Our target is a protein from the Mucorales fungi that contains an RlpA-like double-psi beta-barrel domain. The site we are looking at is made mostly of strands and loops, and it is rich in acidic side chains.

Here is the target's sequence: MRKRGGKSSGSTSGSFSGTGTWFIPSTEGGSEGACGGNNKDNAPIVAMNKEQYGDTSSKSQWCGKKLKITSGGKSTTATVTDACPECKKGDLDLTTAVFKKLGDLDKGVLDITWEVAGDD

And here is our starting design, a minibinder of 76 residues: QTREERQKAIRRARVELLRMLRRRFKIIQHEFKKALEEEGFSPLEIMILNMILKMILEEIERRKMQEFDEAMAELQ

Predicted structure:
């Protein structure tokens, strides 16, 4: 059963699980994200794993989507603006602004779940 | 291949290398901490050992990025 074919926007479902890390765009990946914009270090943005993002030299269907990201009972939202070249399916790389809302930066890594943020 | 195209490729490769190193090192630190917890080390022991590992990984990153930069400078 394919997840993407034929579904309306109102029926989008699915939760993903993986590893969340953090990055600082200006020092670790350049400010120009894979989605074509400039990533500011303090912005609430996320880099999508390469397996879900697809061709990292192109704008992905994920670009601009807001994700609800949960770890340890805390949740926050962030916008996909970049790709994480070594991340596996379910993984996300978070700016520190996002990561800090979920856990301490010195942990380096969080167990996360995430989904596209709903309208309501 | 133009000088401009080569310089852009070098900058992109540098970005990819740094992101790869940083992410791998964070994962290594996380798994190291988990292993120490499973072996029954105290919270203080874990903090000290993880801090030492972090220092080692940061030095490795610094040297790898310097080696990359020096190698690319020689290609000019």
């Amino acid at each position: 059963m394919r997840k993407r074919g034929g579904k309306s926007s109102g029926s989008t479902s699915g939760s993903f699980s993986g590893t969340g890390t953090w990055f600082i765009p200006s020092t670790e990946g350049g400010s120009e994200g894979a989605c074509g914009g400039n990533n500011k270090d303090n912005a609430p943005i996320v880099a999508m794993n390469k397996e879900q993002y697809g061709d990292t030299s192109s704008k992905s269907q994920w670009c601009g989507k807001k994700l609800k990201i949960t770890s340890g009972g805390k949740s926050t939202t962030a916008t996909v603006t970049d790709a994480c070249p070594e991340c596996k399916k379910g993984d996300l790389d978070l700016t520190t602004a996002v990561f800090k809302k979920l856990g301490d930066l010195d942990k380096g890594v969080l167990d996360i779940t995430w989904e596209v943020a709903g309208d309501d | 291949q133009t000088r401009e195209e080569r310089q852009k490729a070098i900058r992109r490769a540098r970005v990819e290398l740094l992101r790869m190193l940083r992410r791998r090192f964070k994962i290594i630190q996380h798994e190291f901490k988990k292993a120490l917890e499973e072996e029954g080390f105290s919270p203080l022991e874990i903090m000290i050992l993880n801090m030492i590992l972090k220092m080692i990984l940061e030095e490795i990153e610094r040297r790898k990025m310097q080696e990359f930069d020096e190698a690319m400078a020689e290609l000019q």

Every structure and outcome that follows is a computed prediction, with no laboratory measurement behind it.

The binder lays its first helix across the site. Its R19, R22, R23 and R24 face the target's acidic E28, D82, E86, D91 and D93, while its K26 and H30 reach target W22, G108 and V109. A script chooses the edits, always in the binder. Each variant is built on, and compared with, the best design so far, which we will call the working design.

## Variant 1

We begin with L18->R and K26->S. L18 rests against target E28, while K26 pairs with that glutamate, lies against W22 and G108, and hydrogen-bonds to the W22 backbone. This variant is inferior by the score. It has no reliable placement on the target, so we have no new contacts to inspect. Lost packing at either position could be responsible.

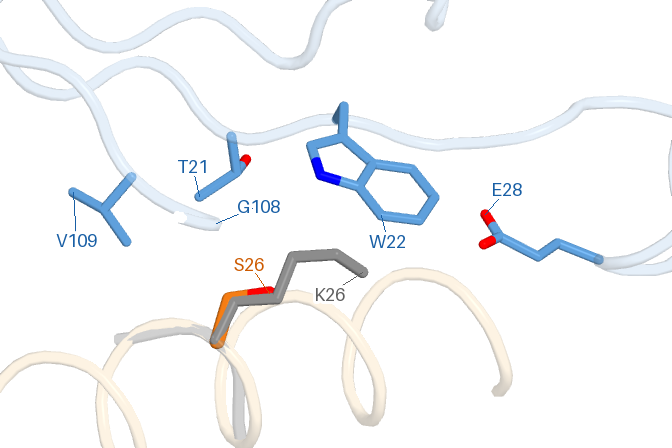
K26->S near target T21, W22, E28, G108 and V109, with the old side chain in gray, the new one in orange and target residues in blue. Throughout, dashed lines are the polar contacts of just the one model drawn; the text counts only contacts that most of the models share.

## Variant 2

Now take a single edit, R23->Q. The arginine hydrogen-bonds to target T21, touches T21 and C87, and forms a salt bridge with D91. By the score, the result is far inferior, and the binder's position becomes uncertain. Glutamine can hydrogen-bond, but it is shorter and neutral, which suggests that this spot needs arginine's reach or charge.

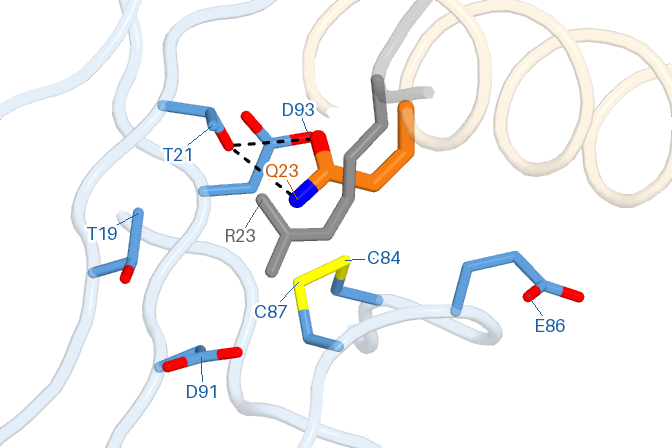
R23->Q among target T21, C84, E86, C87 and D91.

## Variant 3

Next come R19->H and K26->L. R19 bridges to target D82 and D93, touches E28 and hydrogen-bonds to the A83 backbone; K26 meets W22, G108 and E28. The variant is about level by the score, so we keep the starting design. H19 touches target F23 and hydrogen-bonds to D93, L26 still lies against W22 and G108, and binder I27 picks up target T21. These contacts may offset the lost salt bridges.

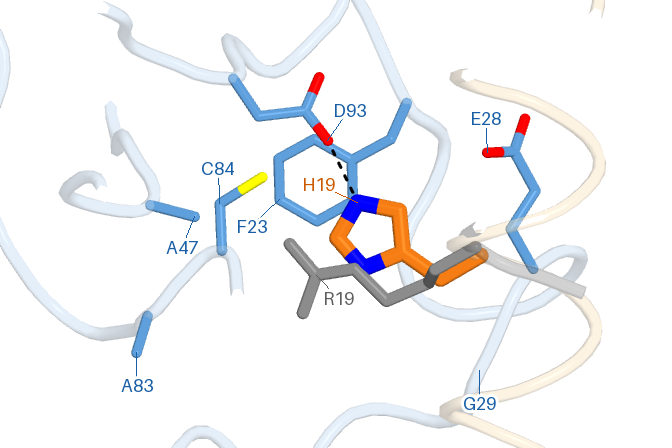
R19->H with target F23, E28, A83 and D93.

## Variant 4

What about L17->Y? This leucine has no consistent contact with the target. The variant is far superior by the score and becomes the working design. Yet the tyrosine has no consistent contact either. Binder V15 and R22 even lose their packing against target G29 and E28, respectively, and R19 loses its bridge to D93. The contacts do not explain this gain.

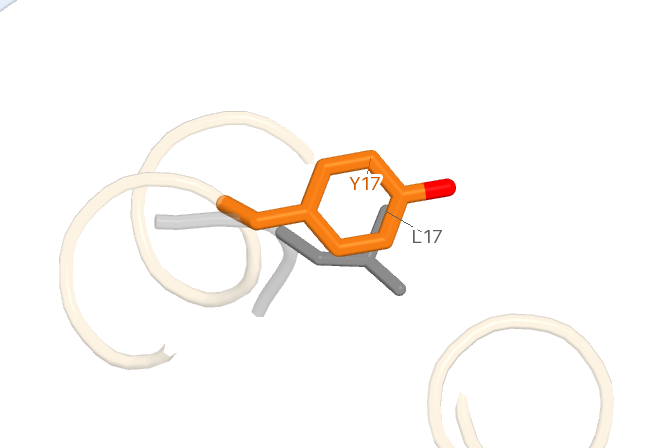
L17->Y, with no target residue close enough to be drawn.

## Variant 5

With Y17 in place, we try E16->A and R23->M. E16 leans on target P85, and R23 lies against T21 and C87 while pairing with D91. This combination proves far inferior by the score, and no dependable arrangement of the complex emerges. Methionine cannot form a salt bridge, which echoes the glutamine result, although the alanine may contribute too.

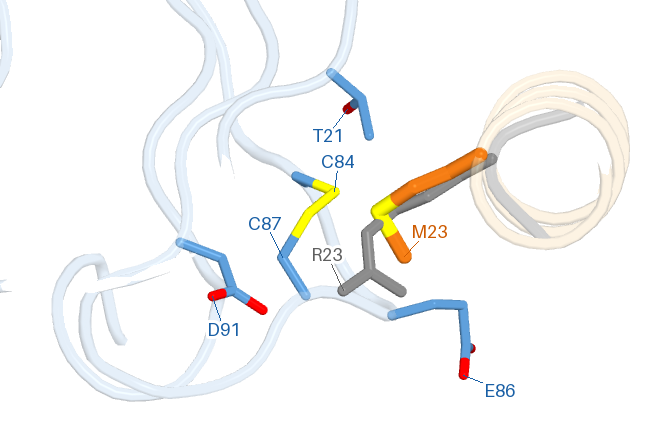
R23->M beside target T21, E86, C87 and D91.

## Variant 6

Farther along the helix, we make K26->Y and H30->M. K26 touches target W22 and G108 and hydrogen-bonds to the W22 backbone; H30 sits against V109. By the score, this variant is far inferior. The binder cannot be placed with confidence. Since leucine was accommodated at 26, the ring's bulk may be the trouble, or else the loss of the histidine.

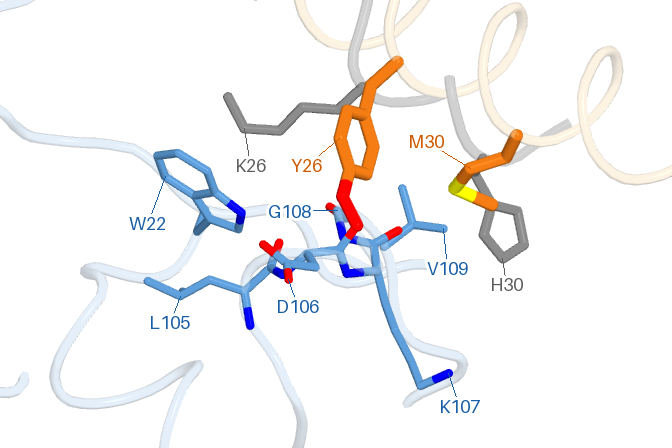
K26->Y and H30->M near target W22, G108 and V109.

## Variant 7

Consider A9->L with V15->G. A9 makes no regular contact, while V15 now rests on target E28 and G30. The pair is superior by the score, and we carry both edits forward. L9 finds no steady partner, and G15 only grazes target T27, E28 and G29. Binder R19 trades its salt bridge with E28 for one with D93, and R22 pairs with E28, though contacts with target P85 and the A83 backbone go. Removing the valine may let the helix settle differently, but we cannot separate the edits.

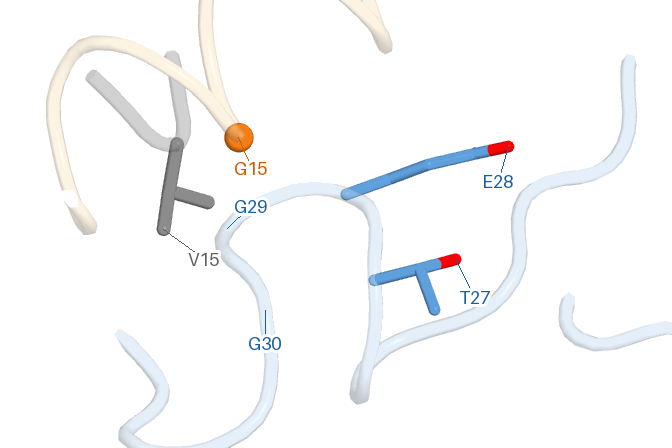
V15->G next to target T27, E28, G29 and G30.

## Variant 8

At that same position we try G15->R, replacing a glycine that just brushes target T27, E28 and G29. The outcome is inferior by the score. R15 lies against E28 and hydrogen-bonds to the E32 backbone, but the salt bridges from binder R19 to D93 and from R22 to E28 disappear. A large side chain here seems to make its contacts at its neighbours' expense.

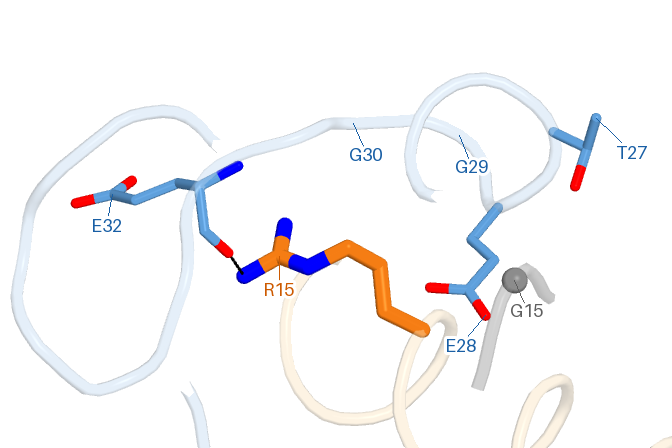
G15->R with target T27, E28, G29, G30 and E32.

## Variant 9

Here the edits are L18->I and M20->F. L18 touches target E28, and M20 touches E86. We get a design that is inferior by the score. I18 hardly reaches T27 and E28; F20 stays against E86, but binder R24 loses its salt bridge there. Isoleucine's branching near the backbone may cost reach, or the ring may disturb the neighbouring charge pair.

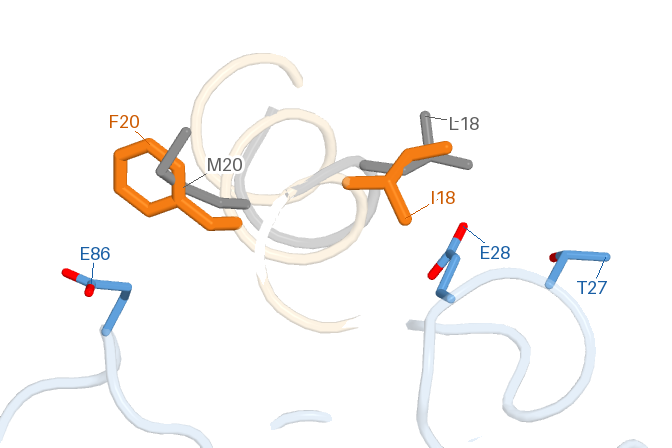
L18->I and M20->F alongside target T27, E28 and E86.

## Variant 10

Now we look at R12->K and E16->M. R12 has no lasting contact, and E16 only skims target E28 and G29. By the score this variant is superior, so both edits join the working design. K12 touches G29 and hydrogen-bonds to the backbones of G29 and E32, while M16 settles against G29 and P85. Both plausibly help, and removing a negative charge near an acidic surface may help as well.

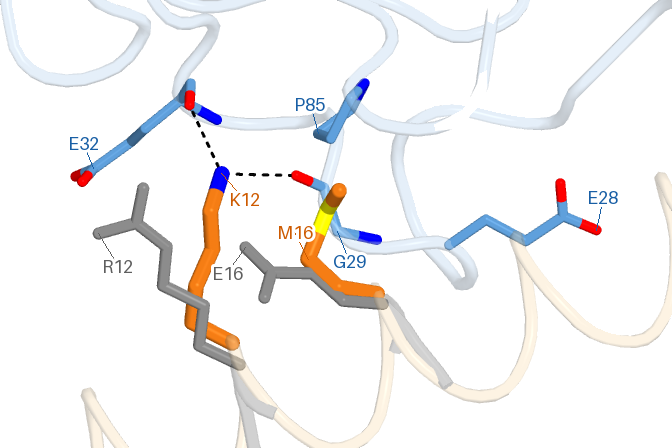
R12->K and E16->M near target E28, G29, E32 and P85.

## Variant 11

From there, we make K12->H and G15->R. K12 holds the target backbone at G29 and E32, and G15 lightly meets T27, E28 and G29. The result is far inferior by the score. The binder shifts: H12 goes to target T56 and S57, while R15 bridges to E28 and D82. Binder R22 loses its bridge to E28, as it did with G15->R alone, so the added arginine may be competing for that partner.

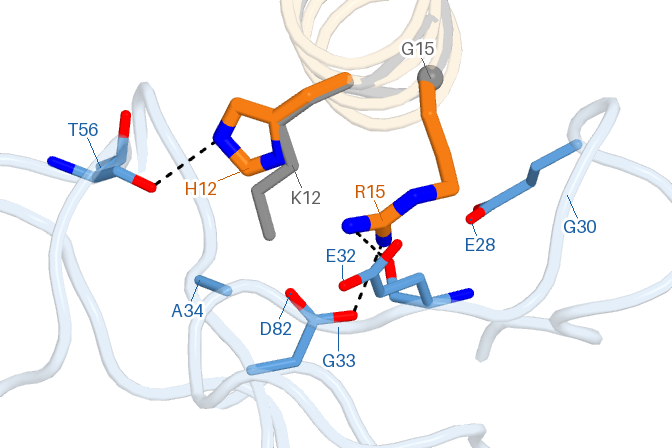
G15->R and K12->H, with the old binder laid onto the new pose, near target E28, E32, T56 and D82.

## Variant 12

Take K8->Y and R22->Q. In the working design, K8 forms a salt bridge with target E32, and R22 with E28. By the score, the edited binder is far inferior. Y8 touches and hydrogen-bonds to E32, and Q22 touches E28, but binder K12 and M16 stop resting on G29. Neutral contacts apparently substitute poorly for at least one of these charge pairs.

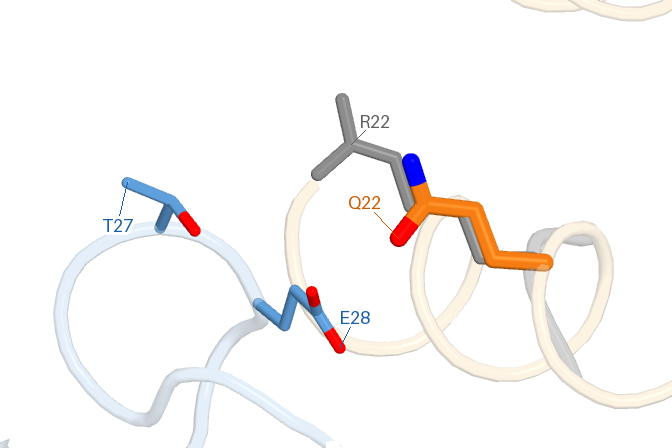
R22->Q beside target T27 and E28.

## Variant 13

Next we combine K12->R with G15->S. The lysine bonds to the target backbone at G29 and E32; the glycine grazes T27, E28 and G29. This one comes out far inferior by the score. R12 again finds no stable contact, S15 adds little, and binder M16 loses G29 and P85. Positive charge alone seems insufficient at 12, though serine could also be unsettling the fit.

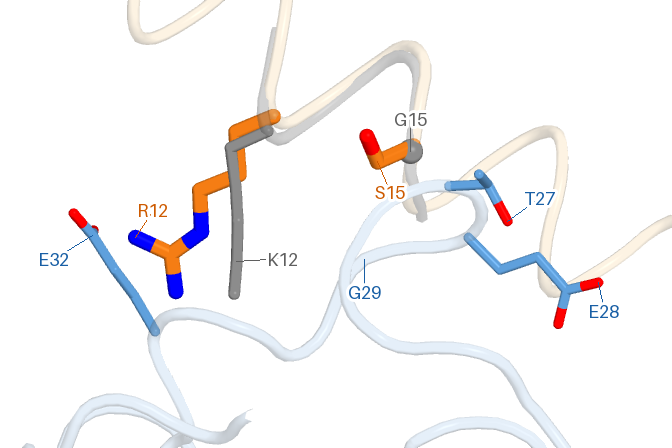
G15->S and K12->R with target T27, E28, G29 and E32.

## Variant 14

We turn to K8->N and R19->K. K8 pairs with target E32, while R19 lies against F23 and E28 and bridges to D82 and D93. The variant is far inferior by the score, and its docking is too uncertain to read. Asparagine removes a charge, and lysine lacks arginine's broad, forked tip for spanning aspartates; either could matter.

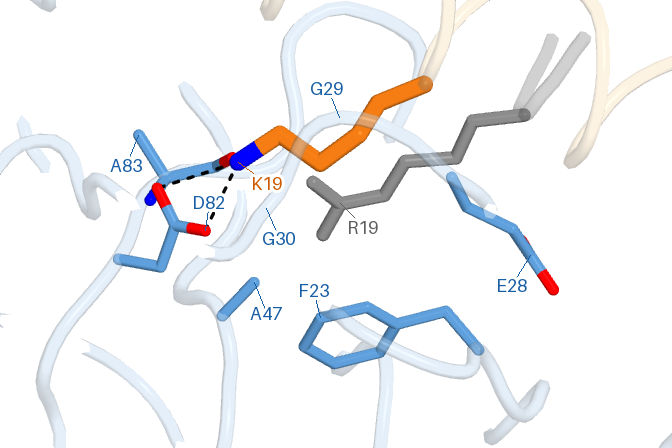
R19->K among target F23, E28, A47, D82 and A83.

## Variant 15

What happens with L18->N and H30->I? L18 rests on target E28, and H30 on V109. The score marks this variant as far inferior, and the prediction offers no trustworthy placement. Asparagine is polar and less suited to a helix than leucine, while isoleucine is shaped quite differently from histidine, so both edits are suspects.

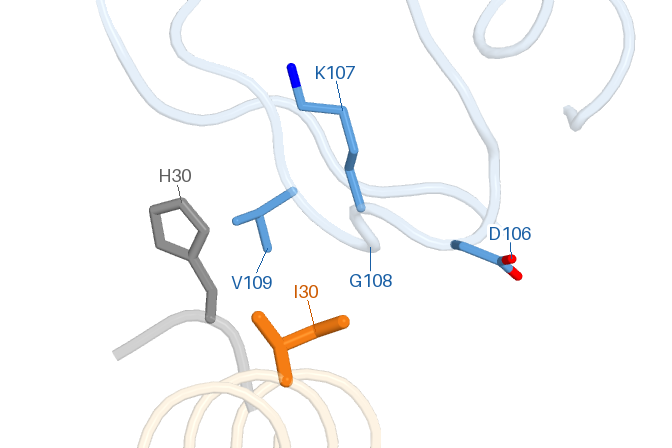
H30->I near target D106, K107, G108 and V109.

## Variant 16

Now come G15->L and R22->V. G15 sits lightly by target T27, E28 and G29, and R22 pairs with E28. Together they give a design far inferior by the score. L15 touches G29, V22 scarcely reaches E28, and binder K12 and L18 lose their packing on those respective residues. Crowding at 15 and the missing salt bridge are both plausible causes.

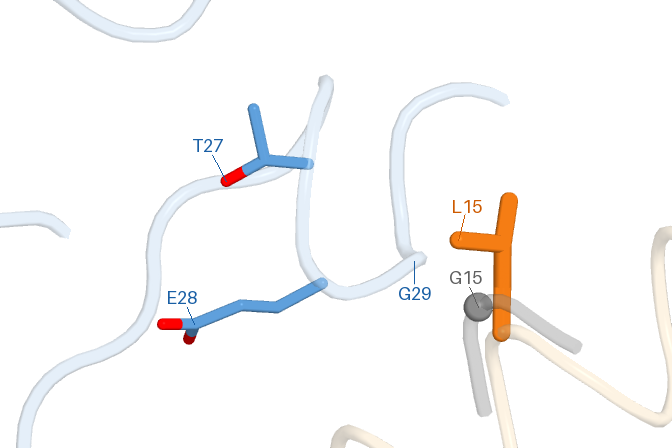
G15->L beside target T27, E28 and G29.

## Variant 17

Here we pair R23->G with H30->V. R23 meets target T21, C87 and D91, and H30 meets V109. By the score, the variant is far inferior. V30 keeps the V109 contact, but G23 holds nothing steadily, and binder K26 loses its hydrogen bond to the target's W22 backbone. Losing the arginine is the likelier cause, and glycine may also loosen the helix here.

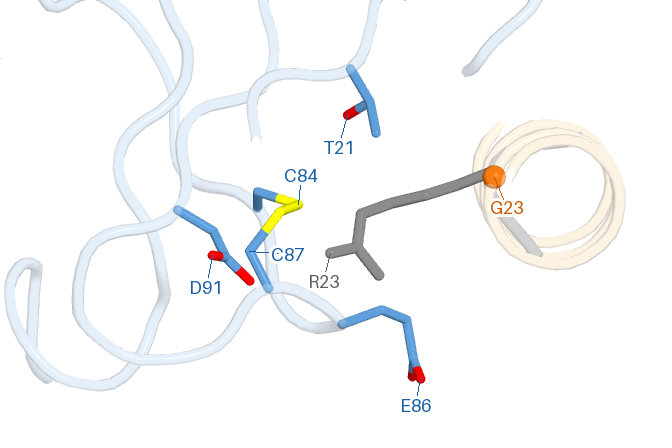
R23->G with target T21, C84, E86, C87 and D91.

## Variant 18

Consider M16->D and R23->F. M16 lies on target G29 and P85; R23 touches T21 and C87 and pairs with D91. This design is far inferior by the score. F23 covers T21, E86 and C87 but cannot pair with D91. D16 makes only glancing contact, and binder K12 loses its bond to the E32 backbone. Both edits make the helix less positive, which probably suits this acidic site poorly.

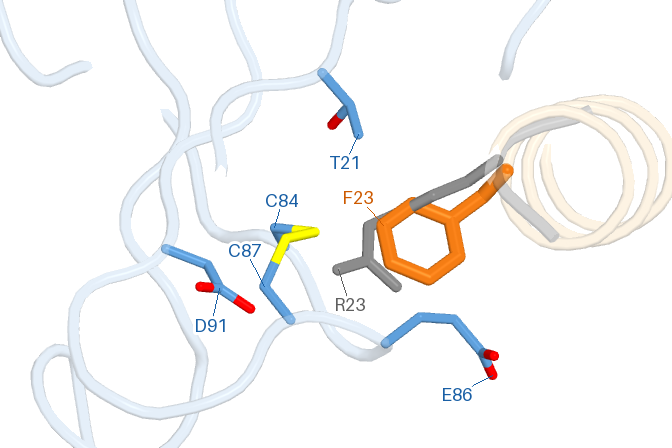
R23->F among target T21, E86, C87 and D91.

## Variant 19

We also try K12->L and R19->K. K12 bonds to the target backbone at G29 and E32, and R19 bridges to D82 and D93. The result is far inferior by the score. L12 moves to target A34 and S57, and K19 keeps D82 but misses D93, while binder R11 picks up E32. Leucine's side chain cannot hydrogen-bond, and lysine spans less than arginine, so either loss may explain the drop.

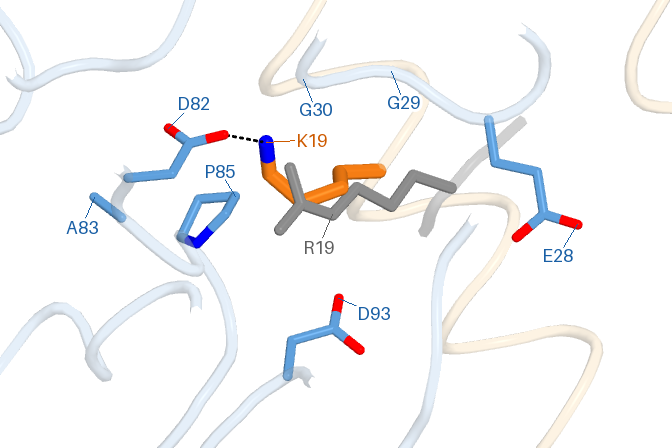
R19->K near target E28, D82, A83 and D93.

## What this target wants

The best design overall is variant 10, which carries A9->L, R12->K, V15->G, E16->M and L17->Y. It is far superior to the start by the score, and its interface is predicted with confidence.

Here is its sequence: QTREERQKLIRKARGMYLRMLRRRFKIIQHEFKKALEEEGFSPLEIMILNMILKMILEEIERRKMQEFDEAMAELQ

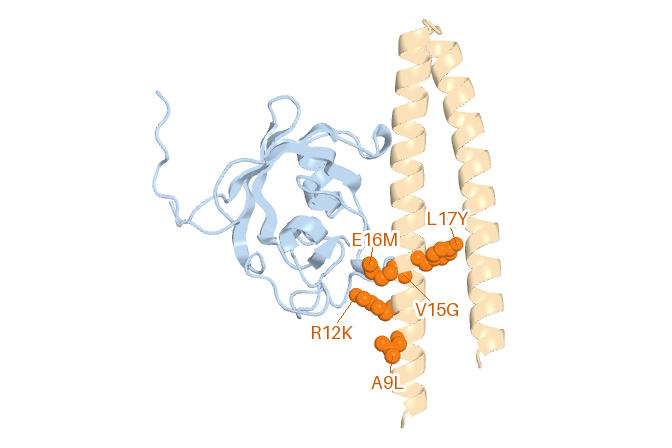
The whole final complex, with the target in pale blue, the binder in pale orange and the side chains that differ from the start as orange spheres.

The predictions favor a helix that sets positive side chains against the target's acids: binder K8 with E32, R19 with D82 and D93, R22 with E28, R23 with D91, and R24 with E86. The case for arginine is clearest at 23, where every variant replacing it is far inferior. At 19, both lysine variants fare badly, while histidine holds level, each with a companion edit.

Around target G29, the predictions favor lysine at binder position 12 for backbone hydrogen bonds, glycine at 15 for room, and methionine at 16 for packing. Binder L18, M20, K26 and H30 supply further packing, and tyrosine is strongly favored at 17 for reasons the contacts do not reveal.

They disfavor enlarging position 15, stripping charge from the central salt bridges without compensating contacts, and treating lysine and arginine as interchangeable. Much of that evidence comes from paired edits, so it is firmest as a pattern: positive side chains of the appropriate reach, with neighbours that leave them room to meet the target.